# Fitting a nanobody to a plasmid stabilization protein

A phenylalanine, the only one in its chain, sits on a strand of a plasmid stabilization protein from unclassified Chloroflexota. The surface around it is the target site for the nanobody studied here.

Target sequence: MSGGRYRVELAPAAQRQLRKLPPGVAAGLRGPILALALEPRPPGATKLETSDFWRIRIGDIRVIYAIDDADAIVIVLRVARRSESTYRRVP

Starting nanobody: EVQLVESGGGTVQPGGSLRLSCEVSGTDFDISKLGWDRQAPGKQRELVATINVFDRTKYADSVKGRFAISRDKDKNTVYLEMNNLKPEDTAVYYCDVSAYYPSTGEGFRSWGQGTQVTVSS

Co-folded model of the target and the binder:
Amino acid sequence: MSGGRYRVELAPAAQRQLRKLPPGVAAGLRGPILALALEPRPPGATKLETSDFWRIRIGDIRVIYAIDDADAIVIVLRVARRSESTYRRVP
Amino acid sequence: EVQLVESGGGTVQPGGSLRLSCEVSGTDFDISKLGWDRQAPGKQRELVATINVFDRTKYADSVKGRFAISRDKDKNTVYLEMNNLKPEDTAVYYCDVSAYYPSTGEGFRSWGQGTQVTVSS
């Protein structure tokens, strides 16, 4: 791990999702996503149960990603607004 | 909904080979962690092989060097190539998927119905 900067890549689905977001929202995600290169497990990151996936939140946007420590790679898999719970209506 | 359809099982002699296939639908195959489990009669289900989103593979010690997991993203299919089969490999083999629901953000794991592999003379 020493010498340790991770390469951050965007999966095709994440690229498409970024393009669908308002430009100001998408621009606000760039910094936090690039910061994963230096700290792939930042404060507030959550490891999702039963999978090797991680989640961070930037406002109401979720970023789902995976970490490969052996090769020092982070792949951003999904970038999406939080869906409404089945217990609530969307206003 | 997630569906997993295994195929390729059968009966072979010791030393023989089989290739199992599992077609996966209803989830984002490219970001799924995929695997194979097996369960012999009277035994607990055990993990056989996994392949993750980075194509890194892991194997149970009992199958290392004999089995190979791979996937084909164009066909949404995960494979298990089984070589030098032994009687102790006799089991029902299950495809499994660990993934993430895009609509809810929740993780999940699911298994298929299984395919029988029998190694006997």

All structures and binding outcomes below are computed, not measured. Numbering runs sequentially along each chain and follows no antibody scheme. Each variant is made from, and compared with, the best design so far, called the incumbent. Mutations are always in the binder.

## Phe54 to Ile

What happens when Phe54, in CDR2, becomes Ile?

Result: Predicted binding is weaker. Phe54 lies against target Ala66, Ile67, Asp68, Ile73 and Ile75, a mostly nonpolar strand surface, whereas the variant cannot be placed reliably. Isoleucine is also hydrophobic, so the ring's size or flatness probably matters.

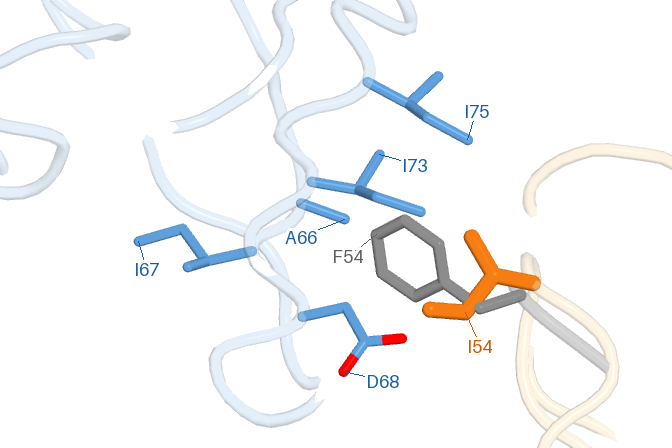
Phe54 to Ile is overlaid on the earlier pose, with the old side chain gray, the new one orange, and target Ala66, Ile67, Asp68, Ile73 and Ile75 blue. Throughout, dashed lines are the polar contacts of just the one model drawn; the text counts only contacts that most of the models share.

## Val53 to Trp, Tyr100 to Phe, Gly105 to Phe

How does Val53 to Trp in CDR2 fare alongside Tyr100 to Phe and Gly105 to Phe in CDR3?

Result: The variant is predicted to bind worse. In the incumbent, Tyr100 rests on target Leu48, Phe53, Ile64 and Arg78, while binder Val53 and Gly105 only graze the surface. The added rings may crowd the interface, but no dependable pose emerges and no single mutation can be blamed.

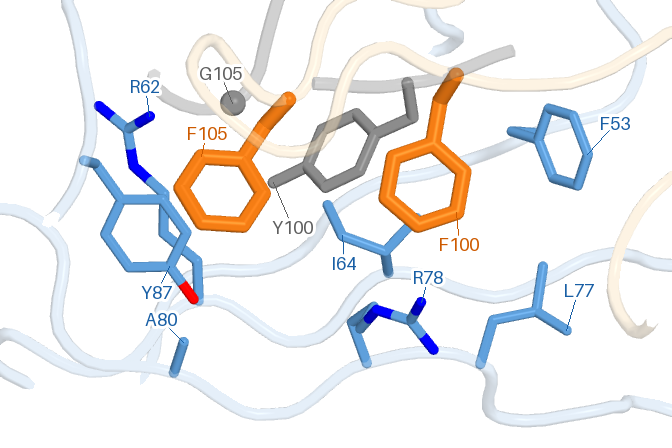
Tyr100 to Phe and Gly105 to Phe appear with target Phe53, Arg62, Ile64 and Arg78.

## Asp28 to Ser, Phe54 to Gly, Tyr100 to Trp

What follows from combining Asp28 to Ser in CDR1 with Phe54 to Gly and Tyr100 to Trp?

Result: Computed binding goes down. Serine lacks the charge that pairs Asp28 with target Arg78, glycine removes the ring at 54, and tryptophan enlarges the one at 100. Any of these could contribute, and the variant's placement is too uncertain to say more.

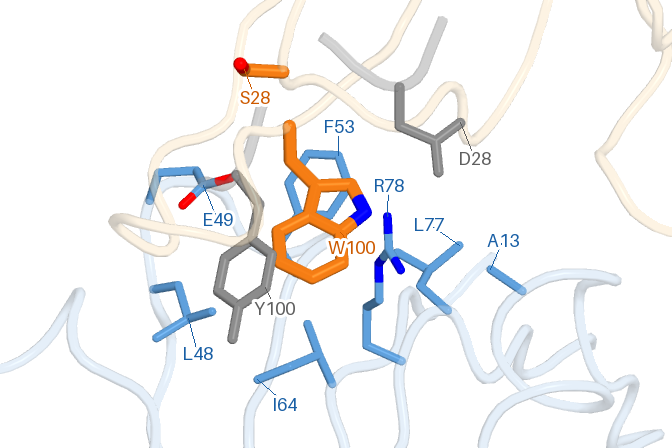
Tyr100 to Trp and Asp28 to Ser are shown with target Ala13, Leu48, Phe53, Ile64 and Arg78.

## Phe54 to Tyr, Ser98 to Tyr, Phe108 to Gln

What is the effect of Phe54 to Tyr together with the CDR3 mutations Ser98 to Tyr and Phe108 to Gln?

Result: The combination is predicted to be harmful. Ser98 and Phe108 start with only light contact to target Thr50, and the variant has no trustworthy pose. A hydroxyl at 54 may be costly to bury among the target's isoleucines, though that mutation is not isolated.

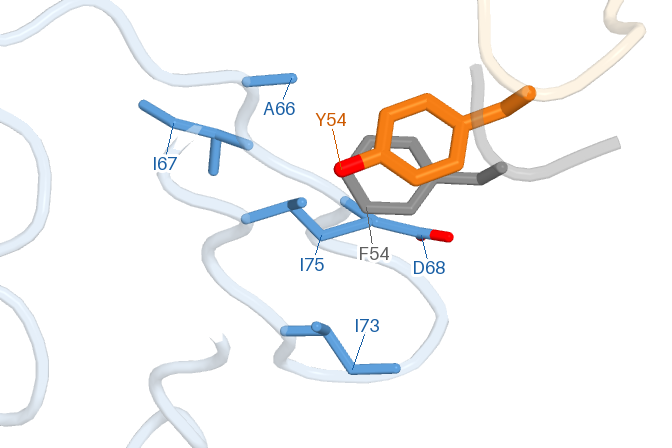
Phe54 to Tyr is drawn with target Ala66, Ile67, Asp68, Ile73 and Ile75.

## Phe54 to Tyr, Tyr100 to Ile, Ser103 to Ala

And if Phe54 to Tyr comes with Tyr100 to Ile and Ser103 to Ala?

Result: This is expected to be a weaker binder. Ser103, in CDR3, has no lasting target contact, so suspicion falls on the two well-packed aromatic positions. Without a convincing pose, that remains an inference.

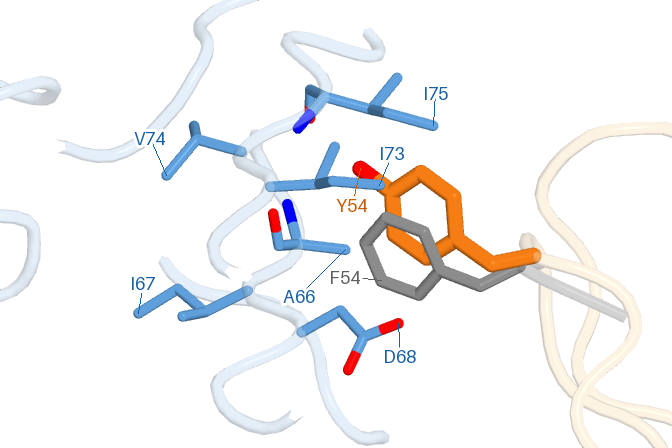
Phe54 to Tyr is overlaid on the earlier pose beside target Ile67, Asp68, Ile73, Val74 and Ile75.

## Ile31 to Tyr, Ser103 to Thr, Phe108 to Tyr

How does the design respond to Ile31 to Tyr in CDR1, plus Ser103 to Thr and Phe108 to Tyr?

Result: Predicted binding is much stronger, and this variant becomes the incumbent. Ile31 lies against target Leu77 and Arg78. Tyr31 keeps Leu77 and exchanges Arg78 for Ala11, Pro12 and Ile75, nonpolar partners that suit a broad ring.

Binder Thr103 only brushes target Ser85, and Tyr108 stays in light contact with target Thr50. Tyr31 is thus the likeliest source of the gain, but the three mutations are not separated, and all carry forward.

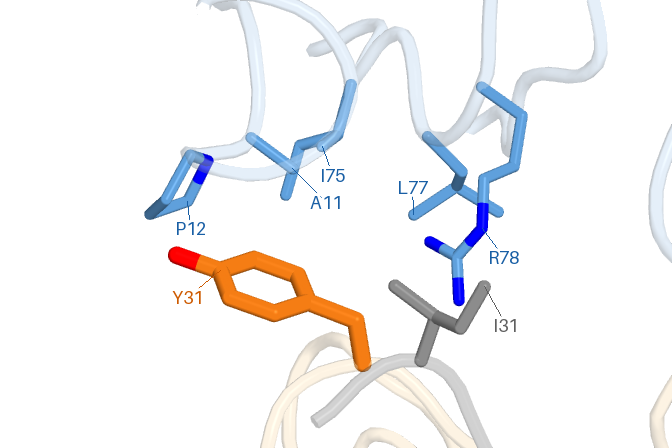
Ile31 to Tyr is shown with target Ala11, Pro12, Ile75, Leu77 and Arg78.

## Ser32 to Leu, Ser98 to Asn, Glu106 to Arg

What comes of Ser32 to Leu in CDR1 with Ser98 to Asn and Glu106 to Arg in CDR3?

Result: Computed binding falls. Asn98 adds target Thr50 to serine's contact with target Ser51. Leu32 and Arg106 skim target Phe53 and Val90 respectively, where their predecessors have no steady partner. These contacts do not explain the loss, although swapping an acid for a base may be unfavorable near an arginine-rich target.

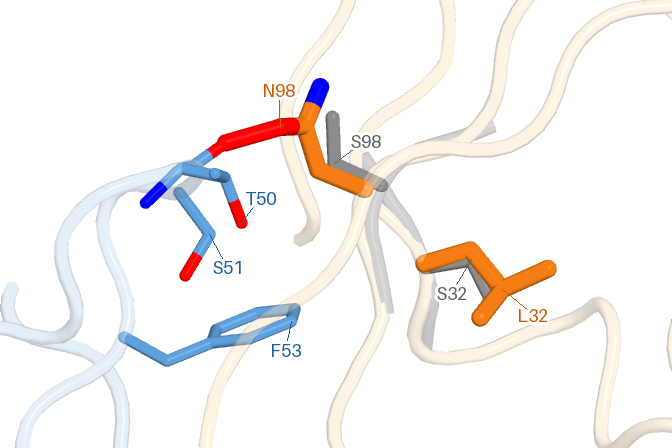
Ser98 to Asn and Ser32 to Leu appear with target Thr50, Ser51 and Phe53.

## Phe54 to Ile, with Tyr31 present

What does Phe54 to Ile do in the new incumbent?

Result: The variant is predicted to bind far worse. Phe54 still covers the same patch in the incumbent, and isoleucine again leaves the pose unresolved. The mutations carried forward apparently cannot make up for the missing ring.

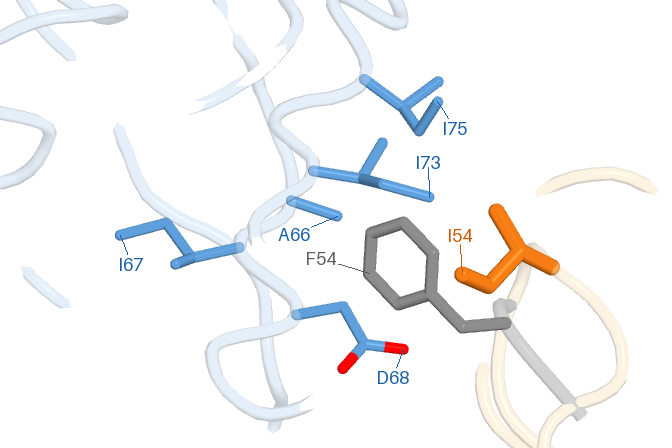
Phe54 to Ile is drawn against target Ala66, Ile67, Asp68, Ile73 and Ile75.

## Phe54 to Lys

What if Phe54 becomes a positively charged Lys?

Result: Computed binding drops sharply. Lysine could in principle pair with target Asp68, but no reliable pose supports this. A flexible, charged chain is probably a poor cover for target Ile67, Ile73 and Ile75.

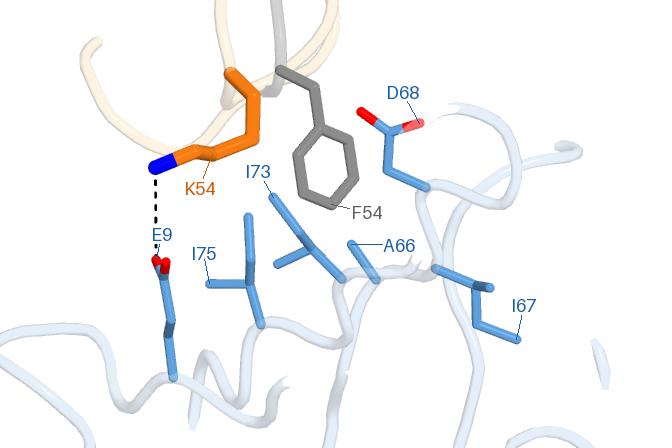
Phe54 to Lys is shown with target Glu9, Ile67, Asp68, Ile73 and Ile75.

## Phe54 to Asn

How does the neutral, polar replacement Phe54 to Asn compare?

Result: A much weaker binder is expected. The ring's packing gives way to an uncertain pose. Asparagine is smaller and needs hydrogen-bond partners when buried, which this patch seems ill equipped to supply.

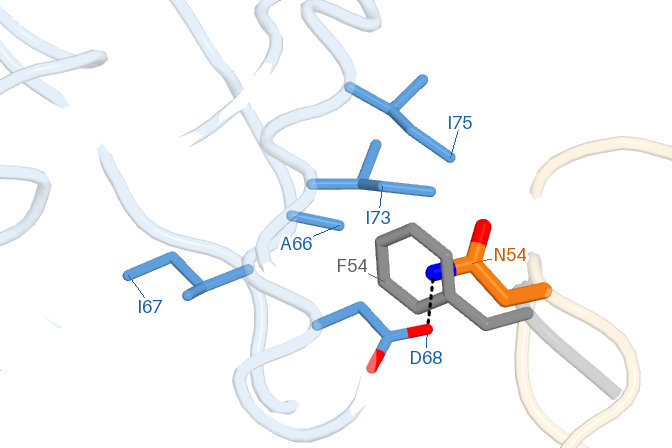
Phe54 to Asn appears with target Ala66, Ile67, Asp68, Ile73 and Ile75.

## Gly105 to Asp

What happens when Gly105, in CDR3, becomes Asp?

Result: Computed binding goes up greatly, and Asp105 joins the incumbent. Glycine makes only glancing contact with target Leu48 and Arg55. Aspartate forms salt bridges with target Arg55, Arg57, Arg62 and Arg82, and also rests against Arg82. Placing a carboxylate in this positive cluster plausibly drives the gain.

The pose shifts too. Binder Tyr100 leaves target Phe53 and Arg78 and gains a hydrogen bond to Arg55, while binder Ser98 and Pro102 settle against target Thr50 and Ile64 respectively.

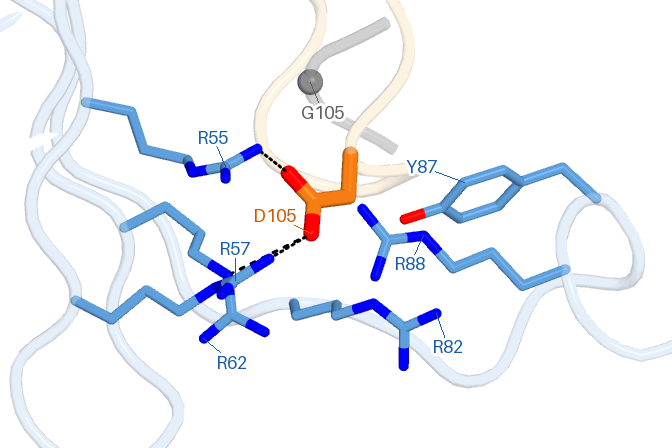
Gly105 to Asp is shown with target Arg55, Arg57, Arg62 and Arg82.

## Thr104 to Arg

What is the effect of Thr104 to Arg, next door in CDR3?

Result: The mutation is predicted to be harmless, with binding about unchanged, and the incumbent keeps Thr104. Threonine has no steady target partner, and arginine just reaches target Tyr87. Binder Asp105 gains packing against target Arg62, without evident benefit. The side chain at 104 seems peripheral.

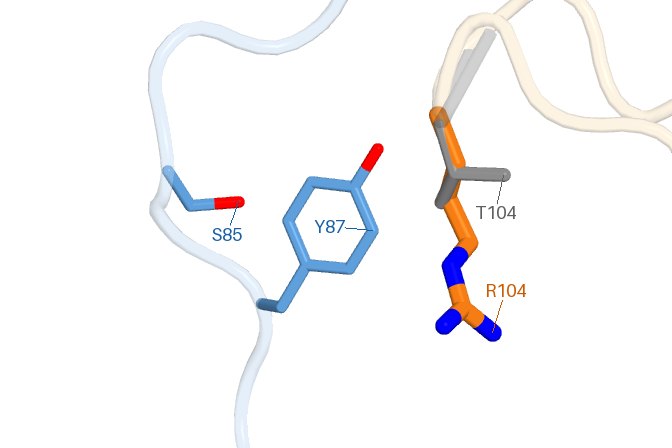
Thr104 to Arg is drawn with target Ser85 and Tyr87.

## Tyr100 to Trp

How does Tyr100 to Trp fare on its own?

Result: Predicted binding is weaker. Tryptophan keeps target Leu48 and Ile64 and adds Arg62, Arg78 and Ala80, but loses the hydrogen bond to Arg55. Binder Asp105 and Tyr108 gain backbone hydrogen bonds, yet Ser98 loses its packing with target Thr50, and Pro102 with target Ile64 and Arg78. The larger ring may win its contacts at its neighbors' expense.

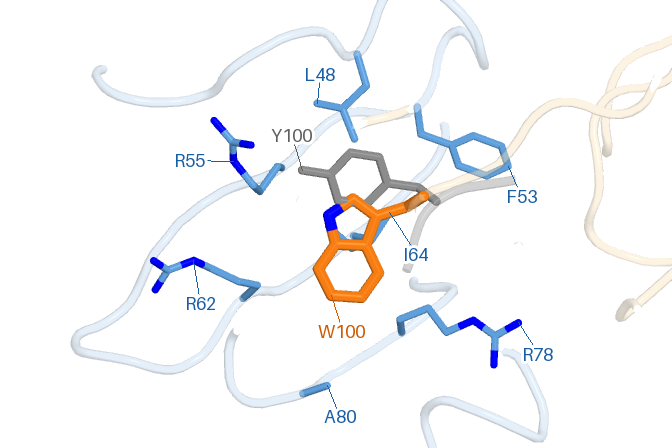
Tyr100 to Trp appears with target Leu48, Arg55, Arg62, Ile64, Arg78 and Ala80.

## Phe54 to Tyr, Arg56 to Tyr, Ser98 to Pro

What follows from Phe54 to Tyr and Arg56 to Tyr in CDR2, with Ser98 to Pro?

Result: The variant is predicted to bind much worse. Tyrosine cannot reproduce the salt bridges from Arg56 to target Asp68 and Asp71, and proline may distort CDR3 where Ser98 meets target Thr50 and Ser51. With Phe54 also altered and the pose unsettled, the causes cannot be separated.

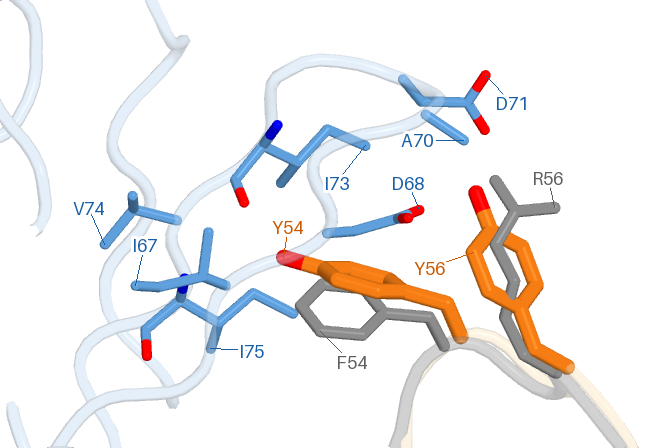
Phe54 to Tyr and Arg56 to Tyr are overlaid on the earlier pose near target Asp68, Asp71, Ile73 and Ile75.

## Tyr100 to Arg

What if Tyr100 becomes Arg?

Result: The mutation is predicted to be very harmful. Arginine retains contact with target Leu48 but loses both Ile64 and the hydrogen bond to Arg55. It also brings positive charge toward the target's arginines, which probably compounds the lost packing.

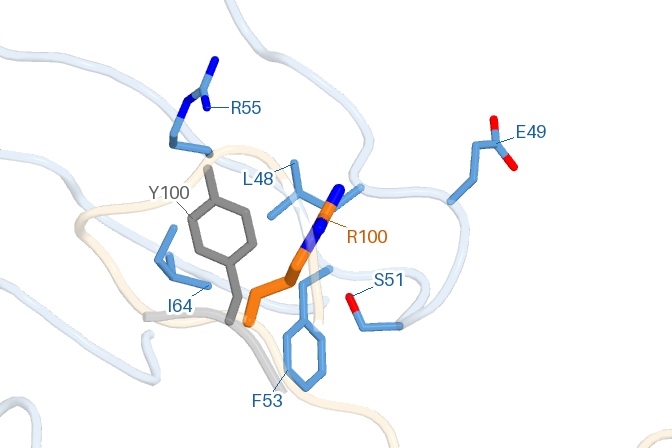
Tyr100 to Arg is shown with target Leu48, Phe53, Arg55 and Ile64.

## Asp28 to Trp, Asp105 to Leu, Tyr108 to Asn

How does the incumbent respond to Asp28 to Trp, Asp105 to Leu and Tyr108 to Asn?

Result: Predicted binding is far weaker, and no credible pose is found. In the incumbent, Asp28 only grazes target Ala13 and Arg78, as Tyr108 does target Thr50. Losing the salt bridges of Asp105 is therefore the most plausible cause, though the other mutations may contribute.

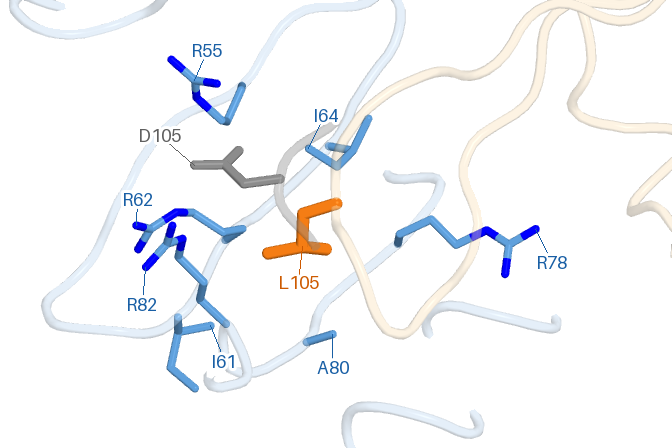
Asp105 to Leu is overlaid on the earlier pose beside target Arg55, Arg62, Ile64 and Arg82.

## The best design and what the target favors

The best design carries Ile31 to Tyr, Ser103 to Thr, Gly105 to Asp and Phe108 to Tyr. It is predicted to bind far better than the start, with a confidently modelled interface.

Final sequence: EVQLVESGGGTVQPGGSLRLSCEVSGTDFDYSKLGWDRQAPGKQRELVATINVFDRTKYADSVKGRFAISRDKDKNTVYLEMNNLKPEDTAVYYCDVSAYYPTTDEGYRSWGQGTQVTVSS

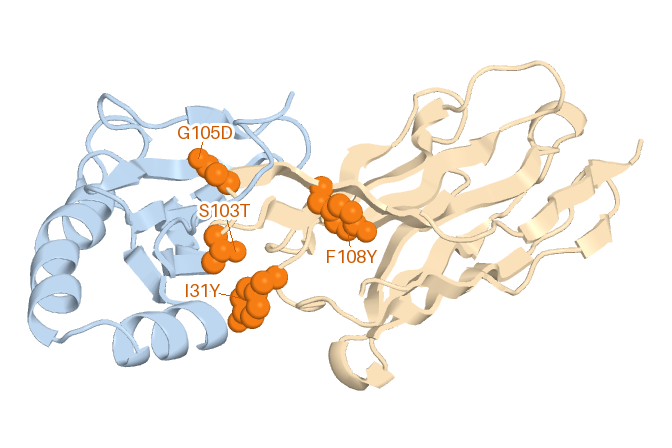
The whole complex shows the target in pale blue and the binder in pale orange, with side chains that differ from the start as orange spheres.

The predictions favor aromatic rings on the target's nonpolar surfaces. Binder Phe54 covers the patch around target Ile67, Ile73 and Ile75, and Tyr31, though never tested alone, spans target Ala11, Pro12, Ile75 and Leu77. Binder Tyr100 combines packing against target Leu48 and Ile64 with a hydrogen bond to Arg55.

They also favor complementary charges, most clearly Asp105 in the target's arginine cluster. Binder Lys33 pairs with target Asp52, and binder Arg56 with target Asp68 and Asp71. Compact binder residues complete the fit: Val53 meets the target's lone Phe53, Ser98 and Pro102 add packing, and Thr103 makes a backbone hydrogen bond with target Ser83.

The predictions argue against aliphatic, polar or charged replacements for Phe54, and against a bulkier ring or a positive charge at 100. Less directly, since the evidence comes from combined mutations, they discourage tyrosine at 54 and removing the charge at 56 or 105.